Designing a minibinder for a CIA30-domain protein from Serendipita

A phenylalanine sits on a strand of this site, close to a short helical turn carrying a serine and an asparagine. It belongs to our target, a NADH:ubiquinone oxidoreductase intermediate-associated protein 30 (CIA30) domain-containing protein from Serendipita. All structures and outcomes here come from computer prediction, and none from experiment.

Target sequence: MPSNLAHWSQVIGRTGEFVRKAVSQNRQILRPEMVPKALTLHKFRTQEDIDRWAHGSDASNGGLSTSNFELSVDGVGARFHGNMSLRVKPQFEGMYRGGFAGIKTRTKKSLFGQINENLSAYNYLVLRARVGPPPTIRDAWYMNLRTANMSPTHIWQHRLFFRSQTQDFEEMVLPLSDFGYTAAGSMIETTDEMLKESVEMMGISVLGGNAGLQGPYELVIDEIWATNDPFSPRTSR

Starting binder: MSVLDELKEEIKIMIKLAKGDKELQKKLKKLLALAEKKSDDDDWTIFYVINSVVDEKFYKKYGKEFEKFLKKKRKK

Predicted structure:
């Protein structure tokens, strides 16, 4: 349990972050040439980076899947892994099926309110990651986004497609316009566009239950960024 | 209003809409009980349990009314 001093130190630091983001966004509105070609959103290089994310699975709701989120042994990226189970404890049999695990960003709060990301200047997210061995549920991975003014039962969702057959790191390009709007896993009719100005949460999930898949899962995540030129090499990391 | 408070309210609306389906109501009431025990740190996992309880059948029957409620709520 963090101490009161550690808690208030985080709030003060996040309040400084809030002010810096507001100033930067105002400068970019006034001078569009100051918009960066790539906006780093998340790196996975230090324990502080890991601590900005929550992880979990169906275990918190009576399921039997496990989840772990830790720095990788070689120091490149964070390892999200565990065992996927479709089973639930006896008192939940017939009520629902297990088979999920995920990570998501923790809410950042400042003295002036919640700190969100503004992606309105960008059309793509890029995820640098690799599927670890054994990749038994390779096709069940999703990137998830929530924005301000969304129902908690709704999510913007994009499936992750891994091209590497050797489980090397790869950069997955996700057009923000290609995210689907879903309610509890069902496509719903909406004309709403994603509110890119106020992204509250970013997450990655593995949905074995939807795919009928069980067994070990692993994703090693290095970096997430936004850009308008996702196919050109980045000049700085 | 917290994300967890919103989630509970939306589950309650689902329960009202499903009054003609007693088995679905039972599942939704258990889901509401799970949400009542959550904190802000782990409320997000309830989203995925909803996926296995609320399915295509719910959205065929009640989806339009549920979405109308959500649109009214966003306009306040």
């Amino acid at each position: 349990m963090p101490s009161n001093l550690a808690h208030w130190s985080q709030v003060i630091g996040r309040t400084g972050e809030f002010v810096r983001k507001a100033v930067s966004q105002n400068r970019q509105i006034l001078r569009p040439e100051m918009v960066p070609k790539a906006l780093t959103l998340h790196k996975f290089r230090t324990q502080e980076d890991i601590d900005r994310w929550a992880h979990g699975s169906d275990a918190s709701n009576g399921g039997l899947s496990t989840s772990n989120f830790e720095l990788s042994v070689d120091g490149v990226g964070a390892r999200f892994h565990g065992n996927m189970s479709l089973r639930v404890k006896p008192q939940f049999e017939g009520m629902y099926r297990g088979g999920f695990a995920g990570i998501k960003t923790r809410t950042k709060k400042s003295l002036f309110g919640q700190i969100n990301e503004n992606l309105s200047a960008y059309n793509y997210l890029v995820l640098r990651a690799r599927v670890g061995p054994p990749p038994t549920i390779r096709d069940a991975w999703y990137m998830n986004l929530r924005t301000a003014n969304m129902s908690p039962t709704h999510i913007w969702q994009h499936r992750l497609f891994f091209r590497s057959q050797t489980q090397d790191f790869e950069e997955m390009v996700l057009p923000l316009s290609d995210f689907g709007y879903t309610a509890a896993g069902s496509m719903i009719e909406t004309t709403d566009e994603m509110l890119k100005e106020s992204v509250e949460m970013m997450g990655i999930s593995v949905l074995g239950g939807n795919a009928g898949l069980q067994g070990p899962y692993e994703l090693v995540i290095d970096e997430i960024w936004a850009t308008n030129d996702p196919f050109s090499p980045r000049t700085s990391r | 209003m917290s994300v967890l408070d919103e989630l509970k309210e939306e589950i309650k609306i689902m329960i009202k809409l499903a009054k003609g389906d007693k088995e679905l109501q039972k599942k939704l009431k258990k889901l509401l009980a799970l949400a009542e025990k959550k904190s802000d740190d782990d409320d997000w996992t309830i989203f995925y349990v909803i996926n296995s309880v609320v399915d295509e059948k719910f959205y065929k029957k009640y989806g339009k009314e549920f979405e109308k409620f959500l649109k009214k709520k966003r306009k306040k």

The binder has 76 residues and four helices, with helix 3 lying against that phenylalanine, the target's Phe100. Each mutant is built from the best design so far, the incumbent, and compared with it. Mutations are always in the binder.

1. Problem: What happens with leucine in place of Lys38 and isoleucine in place of Tyr48? Lys38, in a loop, hydrogen-bonds to the target's Ser60 backbone and Asn61. Tyr48, on helix 3, rests against target Phe100, Ser205 and Leu207 and hydrogen-bonds to Asn144. Solution: Predicted binding is reduced. The binder shifts, Leu38 finds no lasting partner, and Ile48 reaches only Asn61 and Phe100. Neither side chain can hydrogen-bond, which may explain the loss.

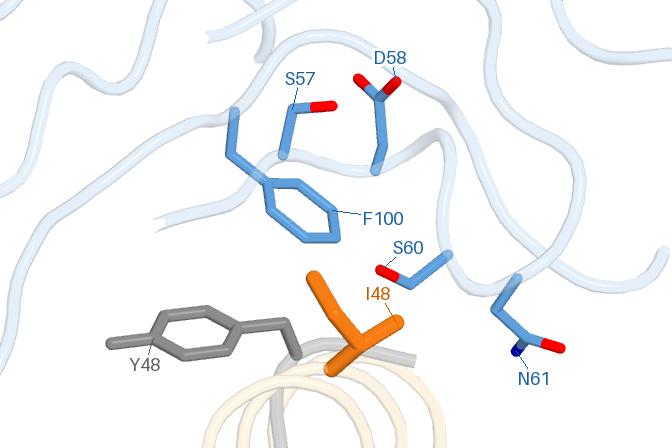
Isoleucine (orange) in place of Tyr48 (gray, overlaid on the new pose), near target Ser60, Asn61 and Phe100 (blue). Dashes in these pictures mark polar contacts in a single prediction; some don't hold up in repeat predictions, and the text doesn't count them.

2. Problem: How about proline in place of Glu6 and alanine in place of Lys30? On helices 1 and 2, the originals touch the target's Pro152 and Met95, respectively. Solution: The mutant ranks worse. Both contacts survive, so they offer no explanation, though proline lacks a backbone NH and may disturb helix 1.

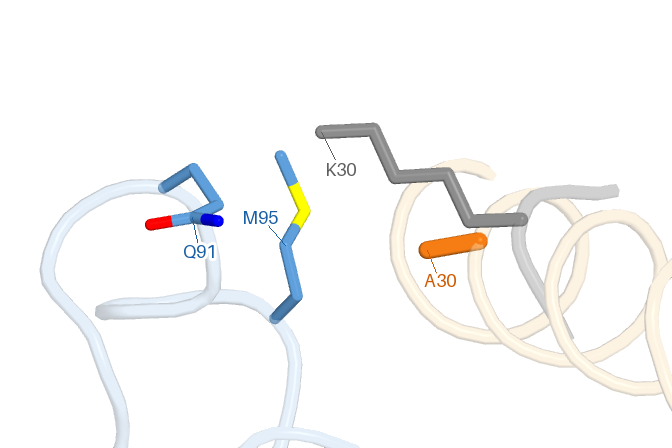
Alanine in place of Lys30, with target Gln91 and Met95.

3. Problem: What follows from alanine in place of Val3 and isoleucine in place of Phe47? Val3, on helix 1, only grazes target Arg146 and Pro152, while Phe47, on helix 3, lies against Thr153, His154 and Ile155. Solution: The pair is predicted to weaken binding. Ala3 still grazes Pro152, and Ile47 trades its three partners for that same proline. A branched side chain may cover this patch less well than a flat ring.

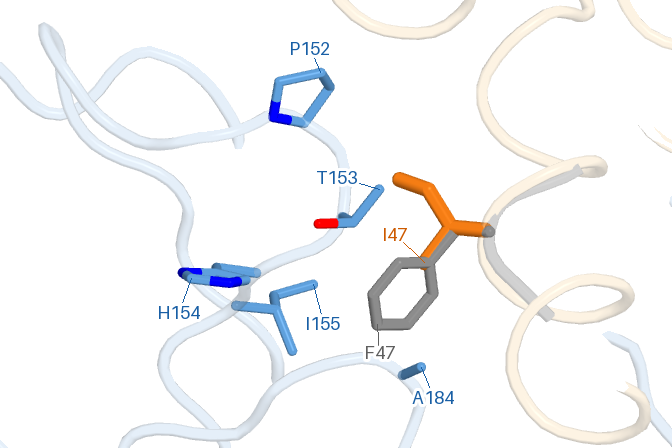
Isoleucine in place of Phe47, beside target residues Pro152 to Ile155.

4. Problem: What if we put leucine in place of Thr45, methionine in place of Tyr48 and isoleucine in place of Leu70? Thr45, on helix 3, hydrogen-bonds to target Ser60 and Asn61 and touches Phe100. Tyr48 also covers Phe100, and Leu70, on helix 4, meets His154. Solution: Predicted binding is essentially unchanged, so the incumbent stays. Leu45 lies on Gly56 and Ser57, with its backbone bonding to Asn61. Met48 keeps Phe100 and Leu207, and Ile70 hardly reaches the target. New packing perhaps offsets the lost side-chain hydrogen bonds.

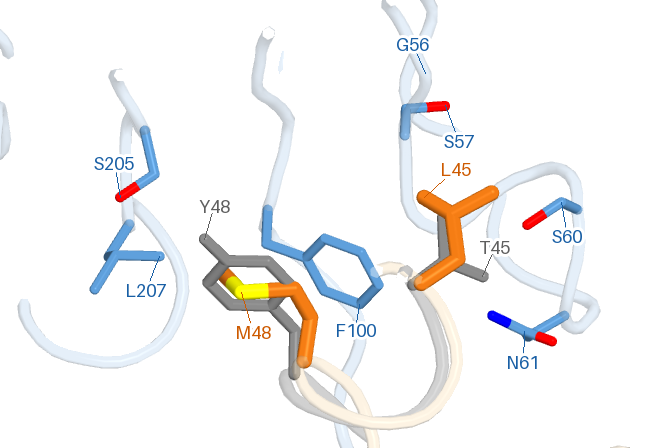
Leucine in place of Thr45 and methionine in place of Tyr48, with target Gly56, Asn61, Phe100 and Leu207.

5. Problem: What do leucine in place of Ile50 and leucine in place of Arg74 do? Ile50, on helix 3, contacts target Ala184, and Arg74, on helix 4, skims Asn149. Solution: The ranking stays about level, and neither mutation is kept. Leu50 meets Thr153 instead, and Leu74 settles against Asn149 and Met150, while binder Tyr59 loses Ser186 and Ile188. The gains and losses seem to cancel.

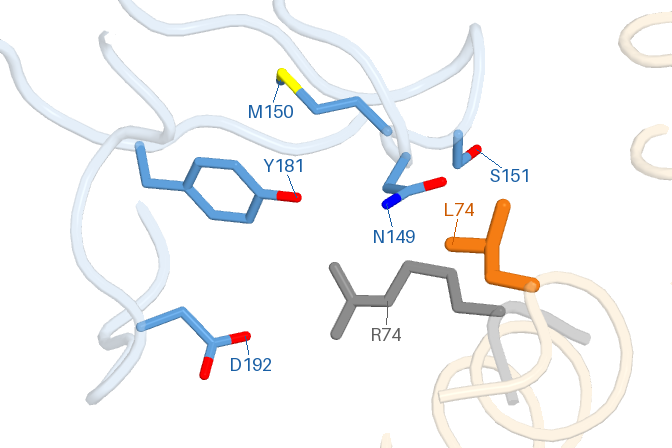
Leucine in place of Arg74, near target Asn149, Met150 and Ser151.

6. Problem: How does the binder fare with arginine in place of Lys27 and tyrosine in place of Lys38? Lys27, on helix 2, leans on target Met95, and Lys38 bonds to Ser60 and Asn61. Solution: The modelled interface deteriorates. Arg27 adds hydrogen bonds to the backbone of Gly94 and Met95, but Tyr38 only brushes lysine's former partners. As in mutant 1, this polar turn may miss lysine's flexible reach and amino group.

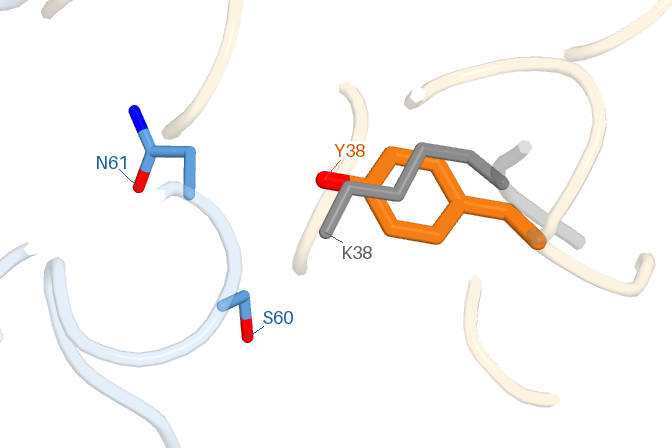
Tyrosine in place of Lys38, with target Ser60 and Asn61.

7. Problem: What about arginine in place of Lys27, isoleucine in place of Thr45 and histidine in place of Asn51? Lys27 touches target Met95, Thr45 meets Ser60, Asn61 and Phe100, and Asn51, on helix 3, bonds to the Gly185 backbone. Solution: Together they are predicted to destabilize the complex. Arg27 stays on Met95, His51 bonds to the backbone of Thr153 and Ala184, and Ile45 retains only Phe100. Possibly isoleucine gives up threonine's hydrogen bonds without gaining leucine's reach to Gly56.

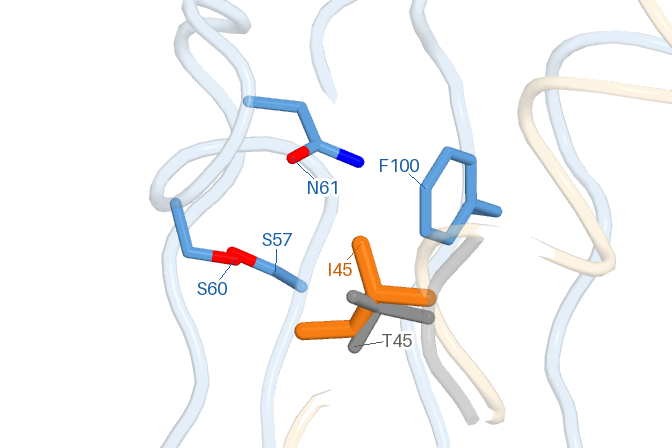
Isoleucine in place of Thr45, with target Ser60, Asn61 and Phe100.

8. Problem: What comes of serine in place of Met14, aspartate in place of Trp44 and threonine in place of Glu56? Met14, on helix 1, touches target Thr153. Trp44, on helix 3, spans His55, Gly56, Gly102 and Lys104, and Glu56, on helix 4, grazes Ser186. Solution: Predicted binding is sharply reduced. The binder moves, Ser14 loses contact, Thr56 stays marginal, and Asp44 forms a salt bridge with Arg106. Glycines leave room for a broad ring, which a small charged group probably cannot replace.

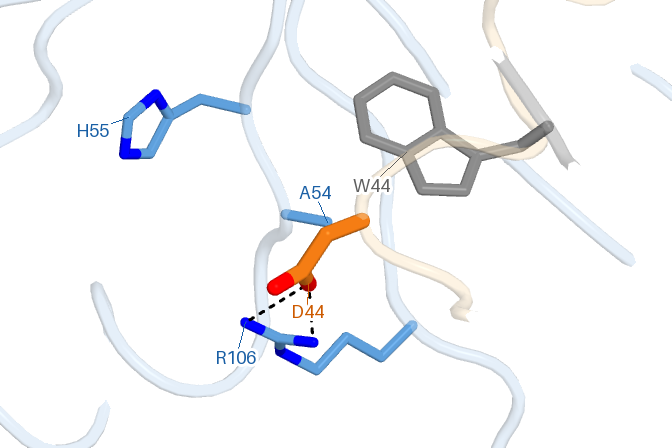
Aspartate in place of Trp44 (old binder overlaid on the new pose), with target Ala54, His55 and Arg106.

9. Problem: What is the effect of arginine in place of Lys30 and leucine in place of Thr45? Lys30 rests on target Met95, and Thr45 bonds to Ser60 and Asn61 beside Phe100. Solution: Predicted binding is improved, making this mutant the incumbent. Arg30 keeps Met95 and hydrogen-bonds to the Gln91 backbone, while Leu45 contacts Gly56 and Phe100. The binder's Leu31 and Leu34 also reach Met95. A closer fit of helix 2 may help, but neither mutation is tested alone.

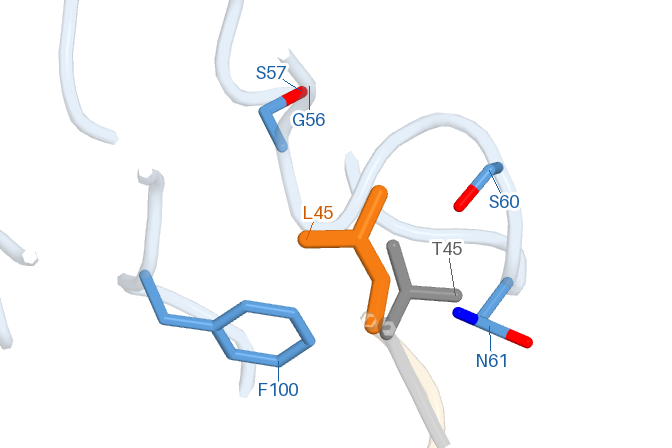
Leucine in place of Thr45, among target Gly56, Ser60, Asn61 and Phe100.

10. Problem: What happens with tyrosine in place of Lys27 and isoleucine in place of Val54? Lys27 now only skims target Gly94 and Met95, and Val54, in the loop after helix 3, touches Ala184. Solution: This mutant ranks worse than the new incumbent. Tyr27 reaches Met95 and Tyr96, but the binder shifts, Ile54 loses its contact, and binder Leu31 and Leu34 leave Met95. The new ring may displace existing packing more than add to it.

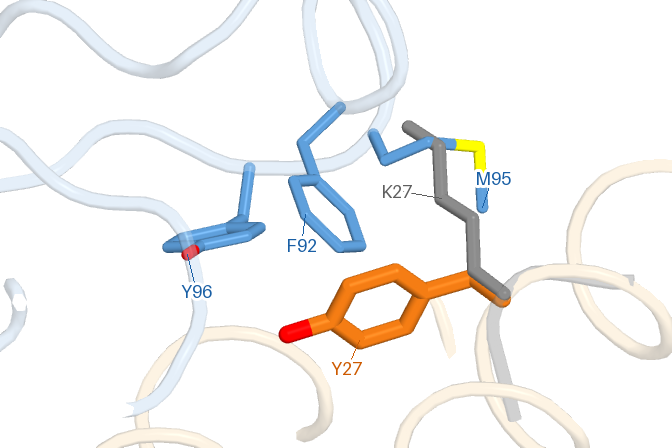
Tyrosine in place of Lys27 (old binder overlaid on the new pose), with target Phe92, Met95 and Tyr96.

11. Problem: How about valine in place of Trp44 and phenylalanine in place of Tyr48? Trp44 covers target Ala54, His55 and Gly102 through Lys104, while Tyr48 lies on Phe100, Ser205 and Leu207 and bonds to Asn144. Solution: The mutations are predicted to weaken binding. Val44 holds only His55 and Lys104, and Phe48 gives up Asn144 and Leu207. Since mutant 4 tolerates losing the tyrosine hydroxyl, the missing tryptophan is the likelier cause.

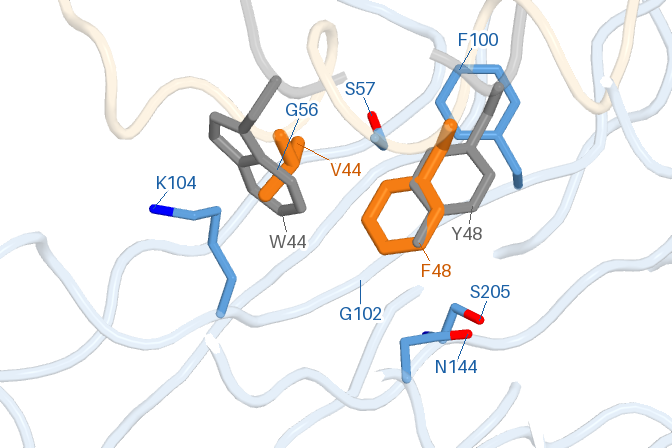
Valine in place of Trp44 and phenylalanine in place of Tyr48, with target Phe100, Gly102, Lys104 and Asn144.

12. Problem: What follows from isoleucine in place of Phe47, glutamine in place of Glu56 and leucine in place of Phe66? Phe47 contacts target Thr153 and Ile155, Glu56 bonds through its backbone to Ser186, and Phe66, on helix 4, grazes Thr153. Solution: The modelled interface deteriorates badly. Ile47 keeps both partners, Gln56 bonds to the Met187 backbone, and Leu66 has no stable contact. These changes hardly explain so large a drop, though removing two rings might loosen the binder's own packing.

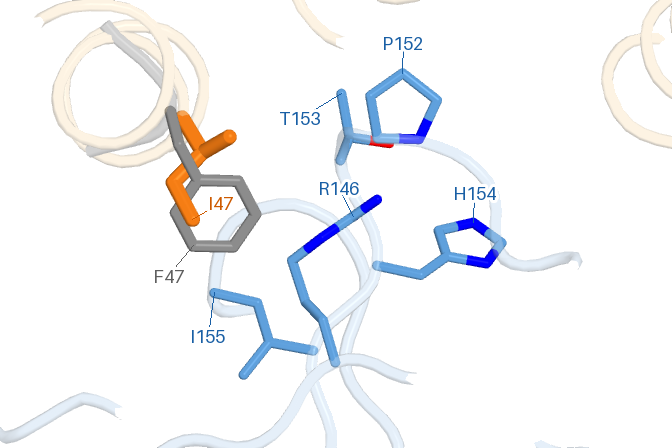
Isoleucine in place of Phe47, with target Thr153, His154 and Ile155.

13. Problem: What if we put glutamine in place of Leu45 and histidine in place of Val49? On helix 3, Leu45 touches target Gly56 and Phe100, and Val49 sits against Asn61, Tyr96 and Phe100. Solution: The mutant ranks far worse. Both new residues hydrogen-bond to Ser60, but Gln45 loses leucine's packing, and His49 swaps Tyr96 for Asp58. Two sizeable polar groups may be costly to bury beside Phe100.

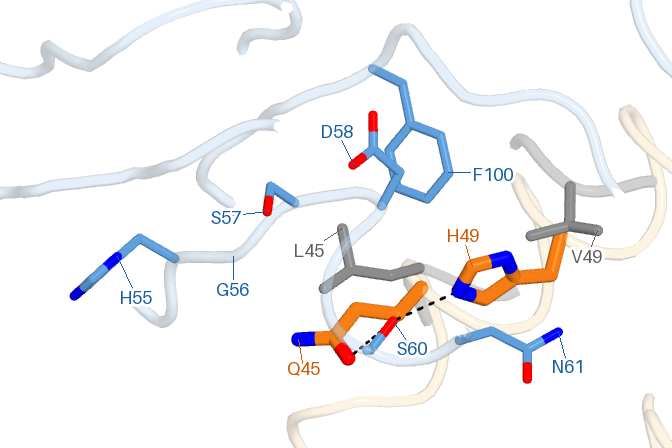
Glutamine in place of Leu45 and histidine in place of Val49, with target Asp58, Ser60, Asn61 and Phe100.

14. Problem: What do glutamate in place of Asp43 and alanine in place of Ser52 do? Both sites are on helix 3, where Asp43 has no regular partner and Ser52 touches target Tyr96 and bonds to the Arg97 backbone. Solution: The pair is predicted to stabilize the complex, and the mutant becomes the incumbent. Glu43 still has no partner and Ala52 keeps only Tyr96, so contacts say little. Both residues favor helices more than those they replace, which could steady helix 3.

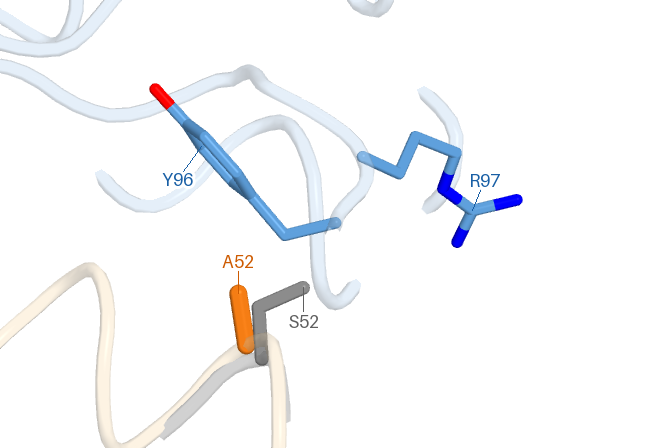
Alanine in place of Ser52, with target Tyr96 and Arg97.

15. Problem: How does the binder fare with methionine in place of Tyr48, threonine in place of Val49 and isoleucine in place of Leu70? Tyr48 contacts target Phe100, Ser205 and Leu207, Val49 meets Asn61, Tyr96 and Phe100, and Leu70 touches His154. Solution: The modelled interface improves, and all three mutations are kept. Met48 stays on Phe100, Ile70 makes only glancing contact, and Thr49 hydrogen-bonds to Asn61 while keeping Tyr96. Binder Glu43 gains a salt bridge with Arg146. Threonine, valine-sized but with a hydroxyl, plausibly helps, although mutant 4, which shares the other two mutations, has a different background and cannot isolate it.

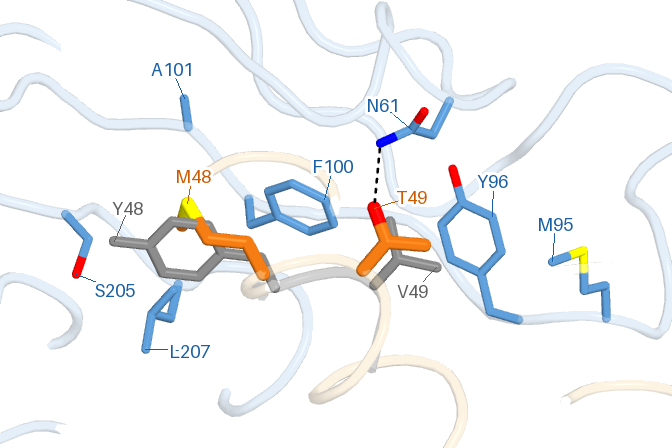
Methionine in place of Tyr48 and threonine in place of Val49, with target Asn61, Tyr96 and Phe100.

Mutant 15 is the overall best, carrying Arg30, Glu43, Leu45, Met48, Thr49, Ala52 and Ile70. It ranks far better than the start, and its interface is predicted with confidence.

Final binder: MSVLDELKEEIKIMIKLAKGDKELQKKLKRLLALAEKKSDDDEWLIFMTINAVVDEKFYKKYGKEFEKFIKKKRKK

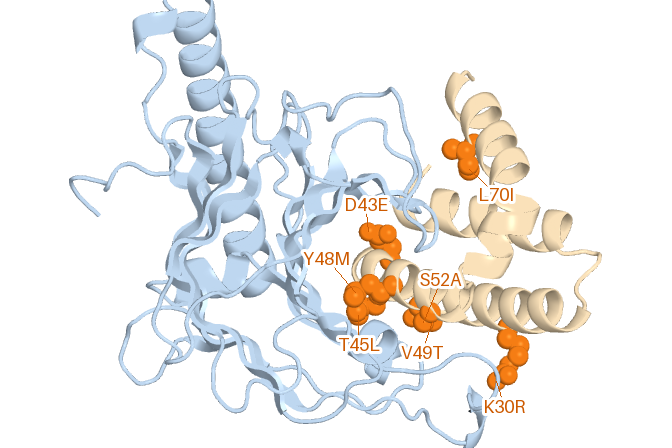
The final complex, with the target pale blue, the binder pale orange and side chains that differ from the start as orange spheres.

What does this target want? Because the mutations come in groups, each preference is an inference. The predictions favor an interface carried by binder helix 3, with broad rings at positions 44 and 47: tryptophan over the target's Gly56 and Gly102, and phenylalanine against Thr153 and Ile155. They favor leucine at 45, methionine at 48 against target Phe100, and a small side chain such as threonine at 49 beside Asn61. Helix-forming glutamate and alanine suit 43 and 52. Outside that helix, they favor binder Lys38 for the target's Ser60 and Asn61, and binder Arg30 for Gln91 and Met95.

The modelled results argue against shrinking either ring, replacing Lys38 with leucine or tyrosine, putting proline in helix 1, or placing large polar groups at both 45 and 49. Here a new hydrogen bond or salt bridge is no guarantee of better predicted binding, especially when existing packing is lost along the way.